# Fitting a nanobody to a ChrR-like cupin

A surface that mixes greasy side chains with acidic loops poses a chemical problem: a binder has to cover the nonpolar parts without leaving charged groups cut off from water and short of partners. Here that surface belongs to a ChrR-like cupin domain-containing protein from Hyphomicrobiales, and the binder is a nanobody.

Target sequence: MSTDMMSDILVKTTDLPWVPLAEGIDYRVLRTSAETGTWTVLLRAQAGSSFAKHRHLGPGEYFMVKGRMEYRAGSAVAGDYGYEPLDAVHEETNFTEYSELYFTNHGPVVFLDDDDNVTSILDHSVLTQLAAAHSSEAKTA

Starting nanobody: DVQLQASGGGSVQAGGSLRLSCVASQNISGFNAVGWYRQVPGSQRERVALIFEGRANYAGSVEGRFTISRDNAKNSIYLQMNNLKPEDSAVYYCRAYTFSSYWGQGTQVTVSS

Predicted starting complex, target first:
């Protein structure tokens, strides 16, 4: 997972666009890897926003920069680290305050309805495409 | 800020038809999935139909009688309900999915025997 190509990268995160993914939730895409399926983002979430029920098809790790995220493991606040194991299923994840966190996932996140039907897939390729499309929109505006 | 406006409910005799409509406040081409749910008082909402990646799936109780469709050009989601039965009486809700989900306001369907 730490093996990225043959090159180091340095990302000036304040130069990256915020890419909207859901109402009140935006990402800055730091890195994606088609080779490993890993994707790493900075996430910002408005108070009252949420992610729907989802399953991790690879483990995830996060570090809370600010705010409060409520989910099955508890209440995560600034300075907290969390690990989300492979095949973990999380019910709705709620942001009760404006929040920012670093988040890396080593595989897809599959969103589910109440009967476990797939409603969305978030993976490295989706994030690459959304980041590219959003940059093109910004340039044409 | 996504808003969904459901309409088309009403009263109908058993064996009749209704078509439900749901209009979104923004372009629905960005929704990963869309669906219809229903709720009888005292019960949980249940899935009636869902479109994901162009494929529709249905609850067993409505398969063959109900058809879900989406029209991205009109920002609309539809549920055609044929051969209605009294047990189809419920409040019907549309739902749209991104990496979160959004509910429409309900529309009442009442089927008389």
């Amino acid at each position: 997972m730490s093996t990225d190509m043959m090159s180091d990268i340095l990302v000036k995160t304040t130069d990256l666009p915020w890419v909207p993914l859901a109402e009140g939730i935006d990402y800055r895409v730091l890195r994606t890897s088609a080779e490993t399926g890993t994707w790493t983002v900075l996430l910002r979430a408005q108070a009252g926003s949420s992610f729907a029920k989802h399953r991790h098809l690879g483990p995830g790790e996060y570090f809370m920069v600010k705010g409060r995220m409520e989910y099955r493991a508890g209440s995560a606040v600034a300075g907290d680290y969390g690990y989300e194991p492979l095949d973990a299923v999380h019910e709705e994840t709620n942001f009760t305050e404006y929040s920012e966190l670093y988040f890396t996932n080593h595989g897809p996140v599959v969103f589910l309805d109440d009967d476990d039907n797939v409603t969305s897939i978030l993976d490295h390729s989706v994030l690459t495409q959304l980041a590219a499309a959003h940059s093109s929109e910004a340039k044409t505006a | 800020d996504v808003q969904l406006q459901a309409s088309g409910g009403g009263s109908v005799q058993a064996g009749g038809s209704l078509r439900l409509s749901c209009v979104a406040s923004q372009n629905i081409s960005g929704f990963n999935a869309v669906g219809w749910y229903r709720q009888v008082p005292g019960s949980q909402r249940e899935r009636v139909a869902l479109i994901f990646e162009g494929r529709a799936n249905y609850a067993g109780s409505v398969e063959g009688r109900f058809t879900i469709s989406r029209d991205n050009a009109k920002n609309s989601i539809y549920l055609q309900m044929n051969n209605l039965k009294p047990e189809d009486s419920a409040v019907y809700y549309c739902r749209a999915y991104t990496f979160s989900s959004y509910w429409g306001q309900g529309t009442q369907v009442t089927v008389s025997s």

All structures and outcomes here are computed predictions, and no experiment confirms them. Each variant is made from, and compared with, the best design so far, called the incumbent. Residues are numbered sequentially along each chain, not by an antibody scheme.

## 1. F99Y

Q: The starting nanobody has no reliable pose, so its CDR3 residue Phe99 has no assignable contacts. What happens when F99Y adds a hydroxyl to the ring?

A: The modelled interaction gets weaker. The pose remains uncertain, so contacts cannot explain the loss.

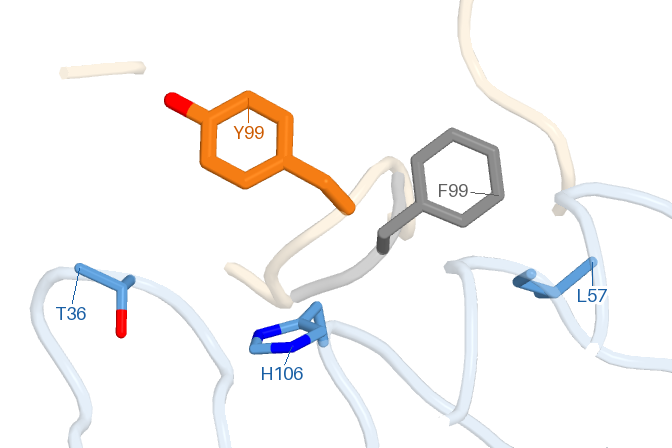
F99Y with target Thr36, Leu57 and His106, the old binder laid onto the new pose; close-ups show the old side chain gray, the new one orange and target residues blue. Each close-up shows one of several predicted models, with close polar atoms joined by dashes; the text follows the consensus of the predictions, so the two can differ.

## 2. N32L

Q: The binder's Asn32, in CDR1, likewise has no defined partner. How does N32L, trading an amide for a hydrocarbon branch, fare?

A: This variant is less likely to bind, by the model. No trustworthy pose emerges to suggest why.

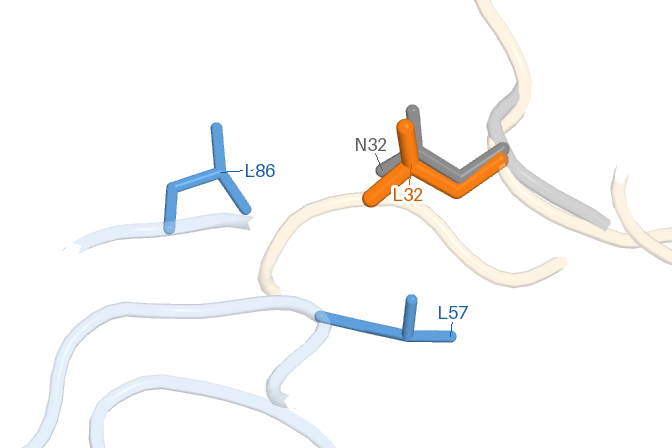
N32L with target Leu57 and Leu86, the old binder laid onto the new pose.

## 3. S100H

Q: S100H puts an imidazole ring in place of CDR3's small Ser100, whose contacts are also unknown. What follows?

A: Predicted binding weakens, and the starting design remains the incumbent. With the placement still unresolved, the cause is unclear.

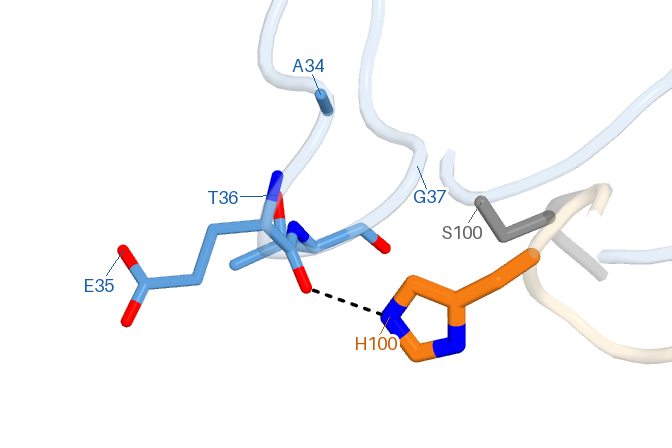
S100H with target Ala34, Glu35, Thr36 and Gly37, the old binder laid onto the new pose.

## 4. Y97F

Q: Y97F removes the hydroxyl from Tyr97, another CDR3 residue without established contacts. What is the effect?

A: The modelled interaction gets much stronger, and this variant becomes the incumbent. A definite pose appears, with Phe97 resting against target Asp113 and Thr119. A plain ring may fit here more easily because it has no hydroxyl needing room and a hydrogen-bond partner.

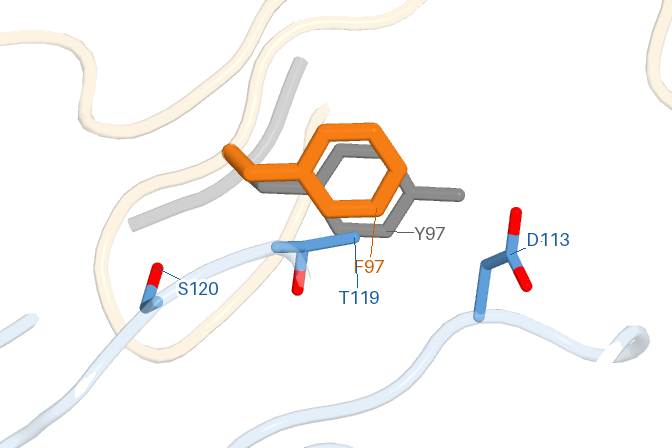
Y97F with target Asp113, Thr119 and Ser120.

## 5. N32H and S100Q

Q: The binder's Asn32 touches and hydrogen-bonds to target Ser120, while its Ser100 only grazes target Ala22, Ser50 and Ala52. What do N32H and S100Q do together?

A: Binding becomes more likely, by the model, and both mutations are carried forward. His32 preserves the contacts with Ser120. Gln100 lies against target Ala22 and Glu23 and hydrogen-bonds to the backbone of Glu23 and Ser50. Elsewhere, the binder's Arg95 gains a salt bridge to target Asp114. Glutamine's longer reach plausibly helps, but neither mutation is tested alone, so the credit belongs to the pair.

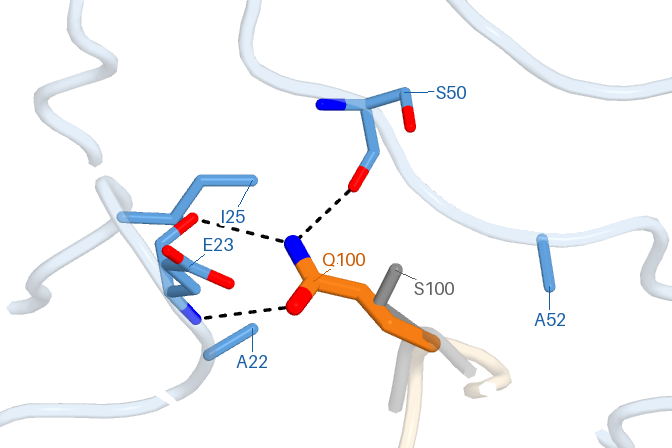
S100Q with target Ala22, Glu23, Ile25, Ser50 and Ala52.

## 6. E53Q and F99Y

Q: Glu53, in CDR2, just brushes target Ile121. The binder's Phe99 nestles among target Leu21, Phe51, Phe111, Ser120 and Leu122, and shares a backbone-to-backbone hydrogen bond with target Ala52. What comes of combining E53Q with F99Y?

A: The modelled interaction gets far weaker. The nanobody loses its reliable pose. A hydroxyl among mostly nonpolar neighbours is a plausible cause, though this variant cannot separate it from the charge removed at position 53.

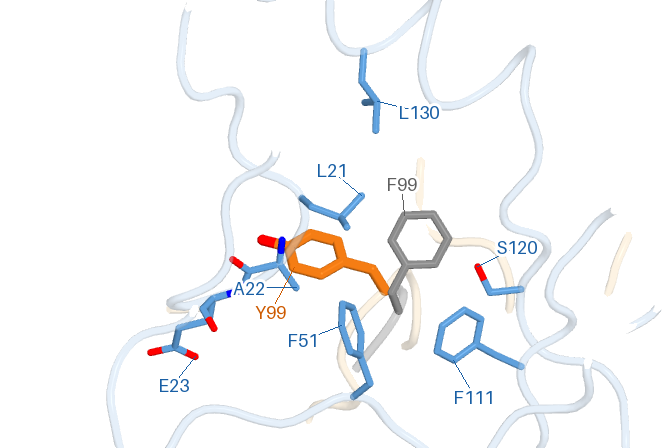
F99Y laid onto the earlier design's pose, with target Leu21, Ala22, Glu23, Phe51, Phe111, Ser120 and Leu130.

## 7. F99Y

Q: With Phe99 seated in that same largely hydrophobic patch, what does F99Y alone do to the incumbent?

A: It makes binding much less likely, by the model. The pose again becomes uncertain, so this mutation is damaging even without E53Q. The target's leucine and phenylalanine side chains cannot hydrogen-bond to a hydroxyl, which probably makes it costly to bury, and space may also be tight.

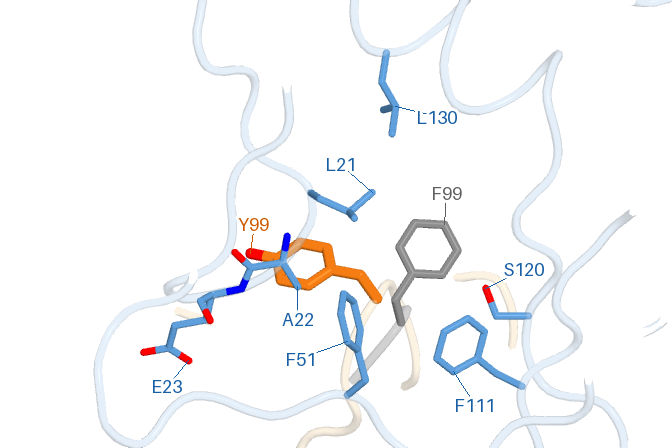
F99Y alone, laid onto the earlier design's pose, with target Leu21, Ala22, Glu23, Phe51, Phe111, Ser120 and Leu130.

## 8. F52L

Q: Phe52, in CDR2, lies across target Val118, Thr119 and Ile121, where a loop runs into a strand. How does F52L, still hydrophobic but no longer aromatic, compare?

A: The predicted interaction weakens sharply. Leu52 keeps Val118 and Thr119 but misses Ile121, and the binder's Leu50 loses contact with target Asn117. The broad ring seems to span this stretch in a way that a shorter, branched chain cannot.

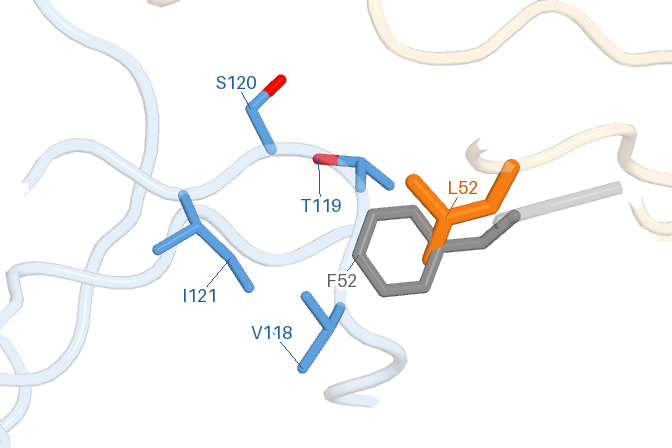
F52L with target Val118, Thr119, Ser120 and Ile121.

## 9. F97M

Q: The binder's Phe97 rests on target Asp113 and Thr119. What happens when F97M replaces its ring with a flexible thioether chain?

A: By the model, this variant is far less likely to bind. Met97 retains only Thr119, and the salt bridge from binder Arg95 to target Asp114 disappears. A rigid, flat ring may help hold CDR3 against this acidic loop.

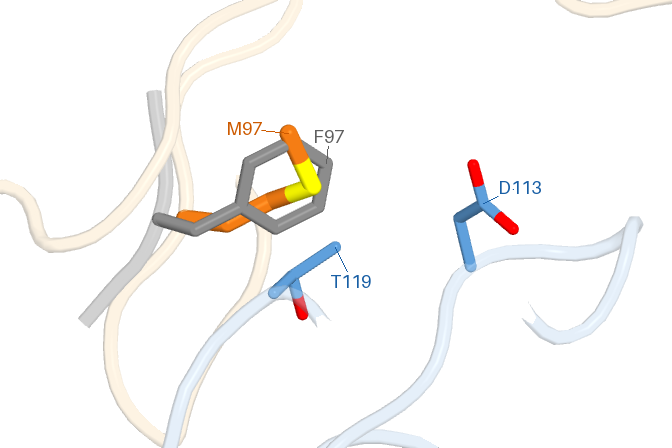
F97M with target Asp113 and Thr119.

## 10. F52A

Q: F52A cuts the binder's Phe52, which covers target Val118, Thr119 and Ile121, down to a methyl group. What results?

A: The modelled interaction gets weaker, though less drastically than with leucine. Ala52 only skims Val118 and Thr119, while the binder's framework Arg47 gains a salt bridge to target Asp115. That bridge may offset some of the lost packing. Both replacements point to the value of the ring, but size alone does not explain their order.

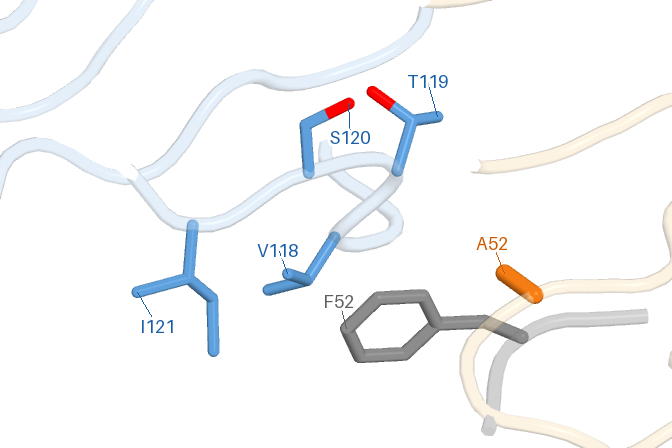
F52A with target Val118, Thr119, Ser120 and Ile121.

## 11. Q100E

Q: The binder's Gln100 touches target Ala22 and Glu23 and hydrogen-bonds to the backbone of Glu23 and Ser50. What does Q100E, similar in shape but negatively charged, do?

A: Predicted binding becomes much weaker. The nanobody can no longer be placed with confidence. Glutamate's side chain cannot donate hydrogen bonds to backbone carbonyls, and it probably also repels target Glu23.

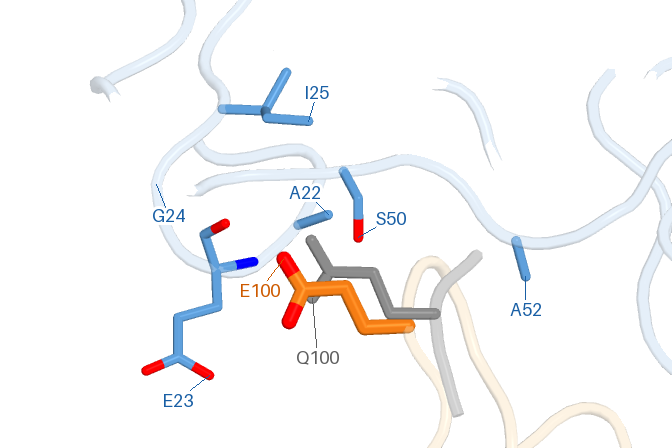
Q100E laid onto the earlier design's pose, with target Ala22, Glu23, Gly24, Ile25, Ser50 and Ala52.

## 12. E53R

Q: The binder's Glu53 makes only glancing contact with target Ile121. What happens when E53R reverses its charge?

A: The modelled interaction gets stronger, and this variant takes over as the incumbent. Arg53 also just brushes Ile121, so its direct contacts do not explain the gain. One possibility is a better long-range charge match with the loop carrying target Asp113, Asp114 and Asp115.

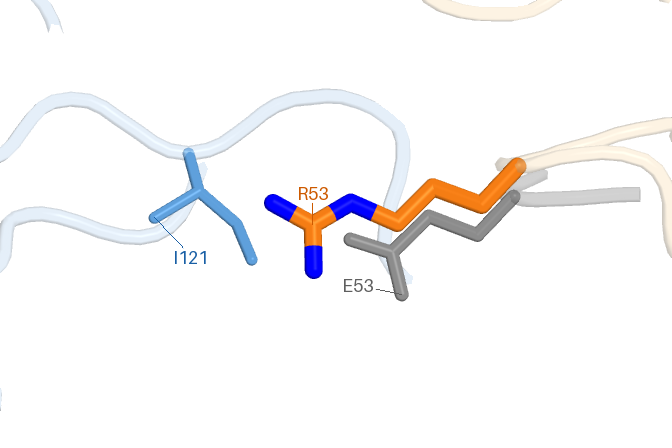
E53R with target Ile121.

## 13. F97Y

Q: The incumbent's Phe97 still sits against target Asp113 and Thr119. How does F97Y, restoring the original tyrosine, fare in this setting?

A: Binding is less likely, by the model. Tyr97 keeps both contacts, but the binder's framework Tyr37 no longer presses against Asp113. The pose can therefore accommodate tyrosine here, although the hydroxyl may disturb the fit around that aspartate.

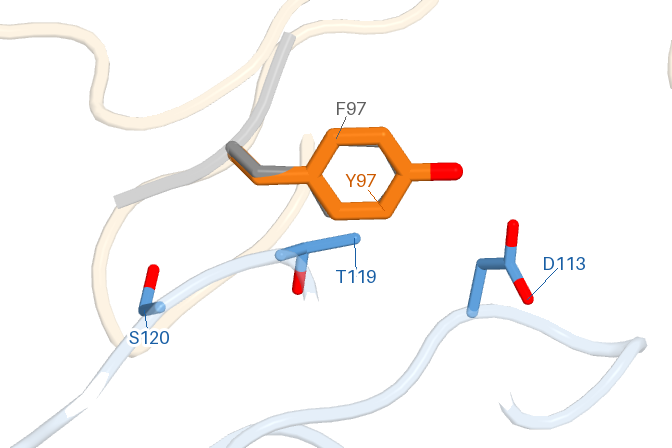
F97Y with target Asp113, Thr119 and Ser120.

## 14. F52G and F99G

Q: The incumbent's Phe52 covers the target from Val118 through Ile121. Its Phe99 meets target Leu21, Phe51, Phe111, Ser120 and Leu122, with a backbone hydrogen bond to Ala52. What follows when F52G and F99G remove both side chains?

A: The computed interaction is far weaker. No dependable pose remains. Lost nonpolar packing and floppier loops are both likely causes, though each mutation's share is unknown.

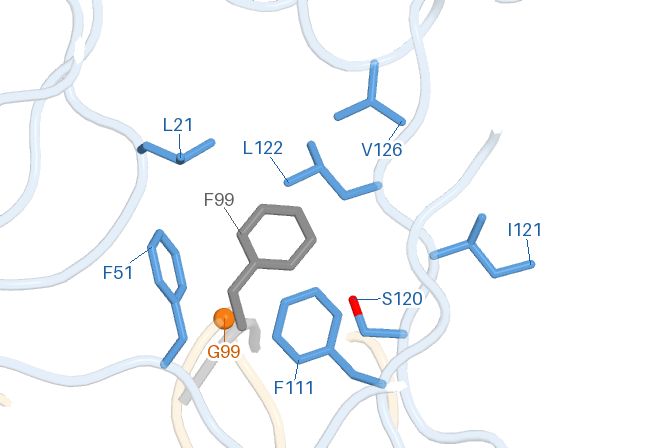
F99G laid onto the earlier design's pose, with target Leu21, Phe51, Phe111, Ser120, Ile121, Leu122 and Val126.

## 15. Q100N

Q: The binder's Gln100 links the backbone of target Glu23 and Ser50 while lying against Ala22 and Glu23. What does Q100N, the same amide on a chain one carbon shorter, change?

A: The model makes this variant much less likely to bind. Asn100 keeps the hydrogen bond to Ser50 but loses the one to Glu23, along with the packing. The amide apparently needs glutamine's length to reach both target segments.

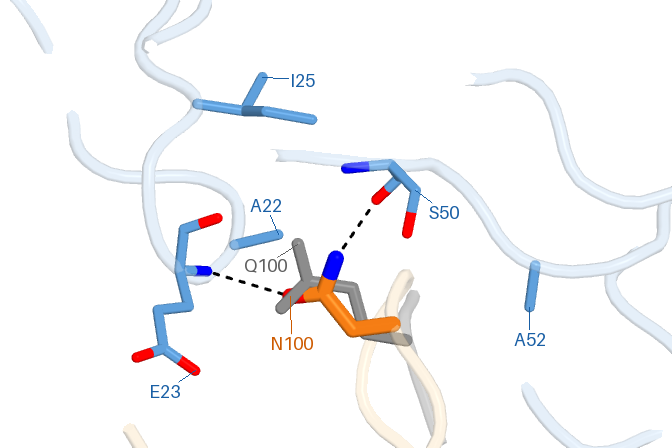
Q100N with target Ala22, Glu23, Ile25, Ser50 and Ala52.

## 16. F99I and S101Y

Q: In CDR3, Phe99 occupies the hydrophobic patch around target Phe51 and Phe111, while Ser101 scarcely reaches target Ala52. How do F99I and S101Y fare together?

A: The modelled interaction weakens greatly, and the incumbent stays. The variant has no settled pose. Branched isoleucine may fill the patch poorly, or the bulky tyrosine may crowd its edge; the pair leaves both explanations open.

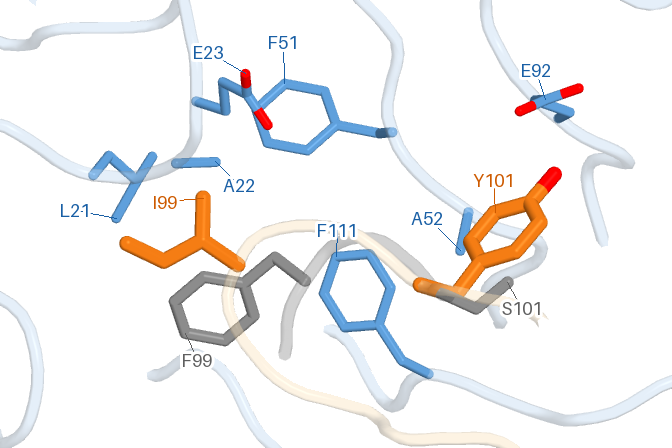
F99I and S101Y laid onto the earlier design's pose, with target Leu21, Ala22, Glu23, Phe51, Ala52, Glu92 and Phe111.

## The resulting design

The best design overall is variant 12, which carries Y97F, N32H, S100Q and E53R. Its modelled interaction is far stronger than the starting nanobody's, and its interface is predicted with confidence.

Final sequence: DVQLQASGGGSVQAGGSLRLSCVASQNISGFHAVGWYRQVPGSQRERVALIFRGRANYAGSVEGRFTISRDNAKNSIYLQMNNLKPEDSAVYYCRAFTFQSYWGQGTQVTVSS

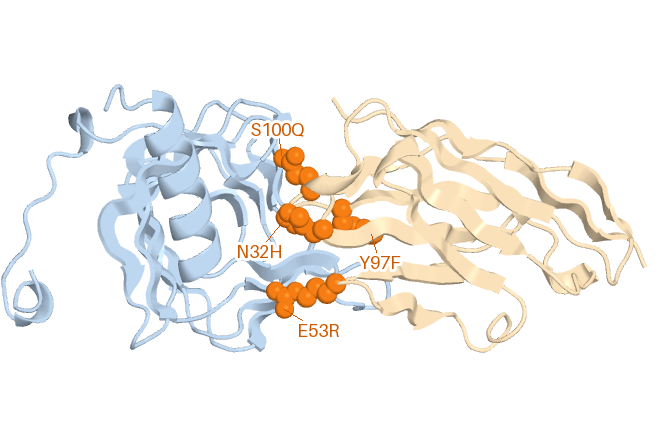
The whole final complex, with the target pale blue, the binder pale orange and the side chains that differ from the start as orange spheres.

## What this target wants from a binder

The predictions favor three phenylalanines on the binder. Phe99 fills the patch formed by target Leu21, Phe51, Phe111 and Leu122, Phe52 spans target Val118 through Ile121, and Phe97 covers target Asp113 and Thr119. Beside these rings, they favor glutamine at binder position 100, a neutral hydrogen-bond donor long enough to reach the backbone of both target Glu23 and Ser50.

Polar contacts surround this core in the model: binder His32 with target Ser120, binder Tyr37 with target Asp113, and binder Arg95 with target Asp114, although no variant isolates their worth. At binder position 53, arginine is preferred to glutamate, possibly for its charge.

The predictions argue against adding a hydroxyl at binder position 97 or 99, giving up the ring at 52 or 97, and making the side chain at 100 shorter or acidic. Removing the ring at 99 also looks risky, though it is tested only alongside other mutations.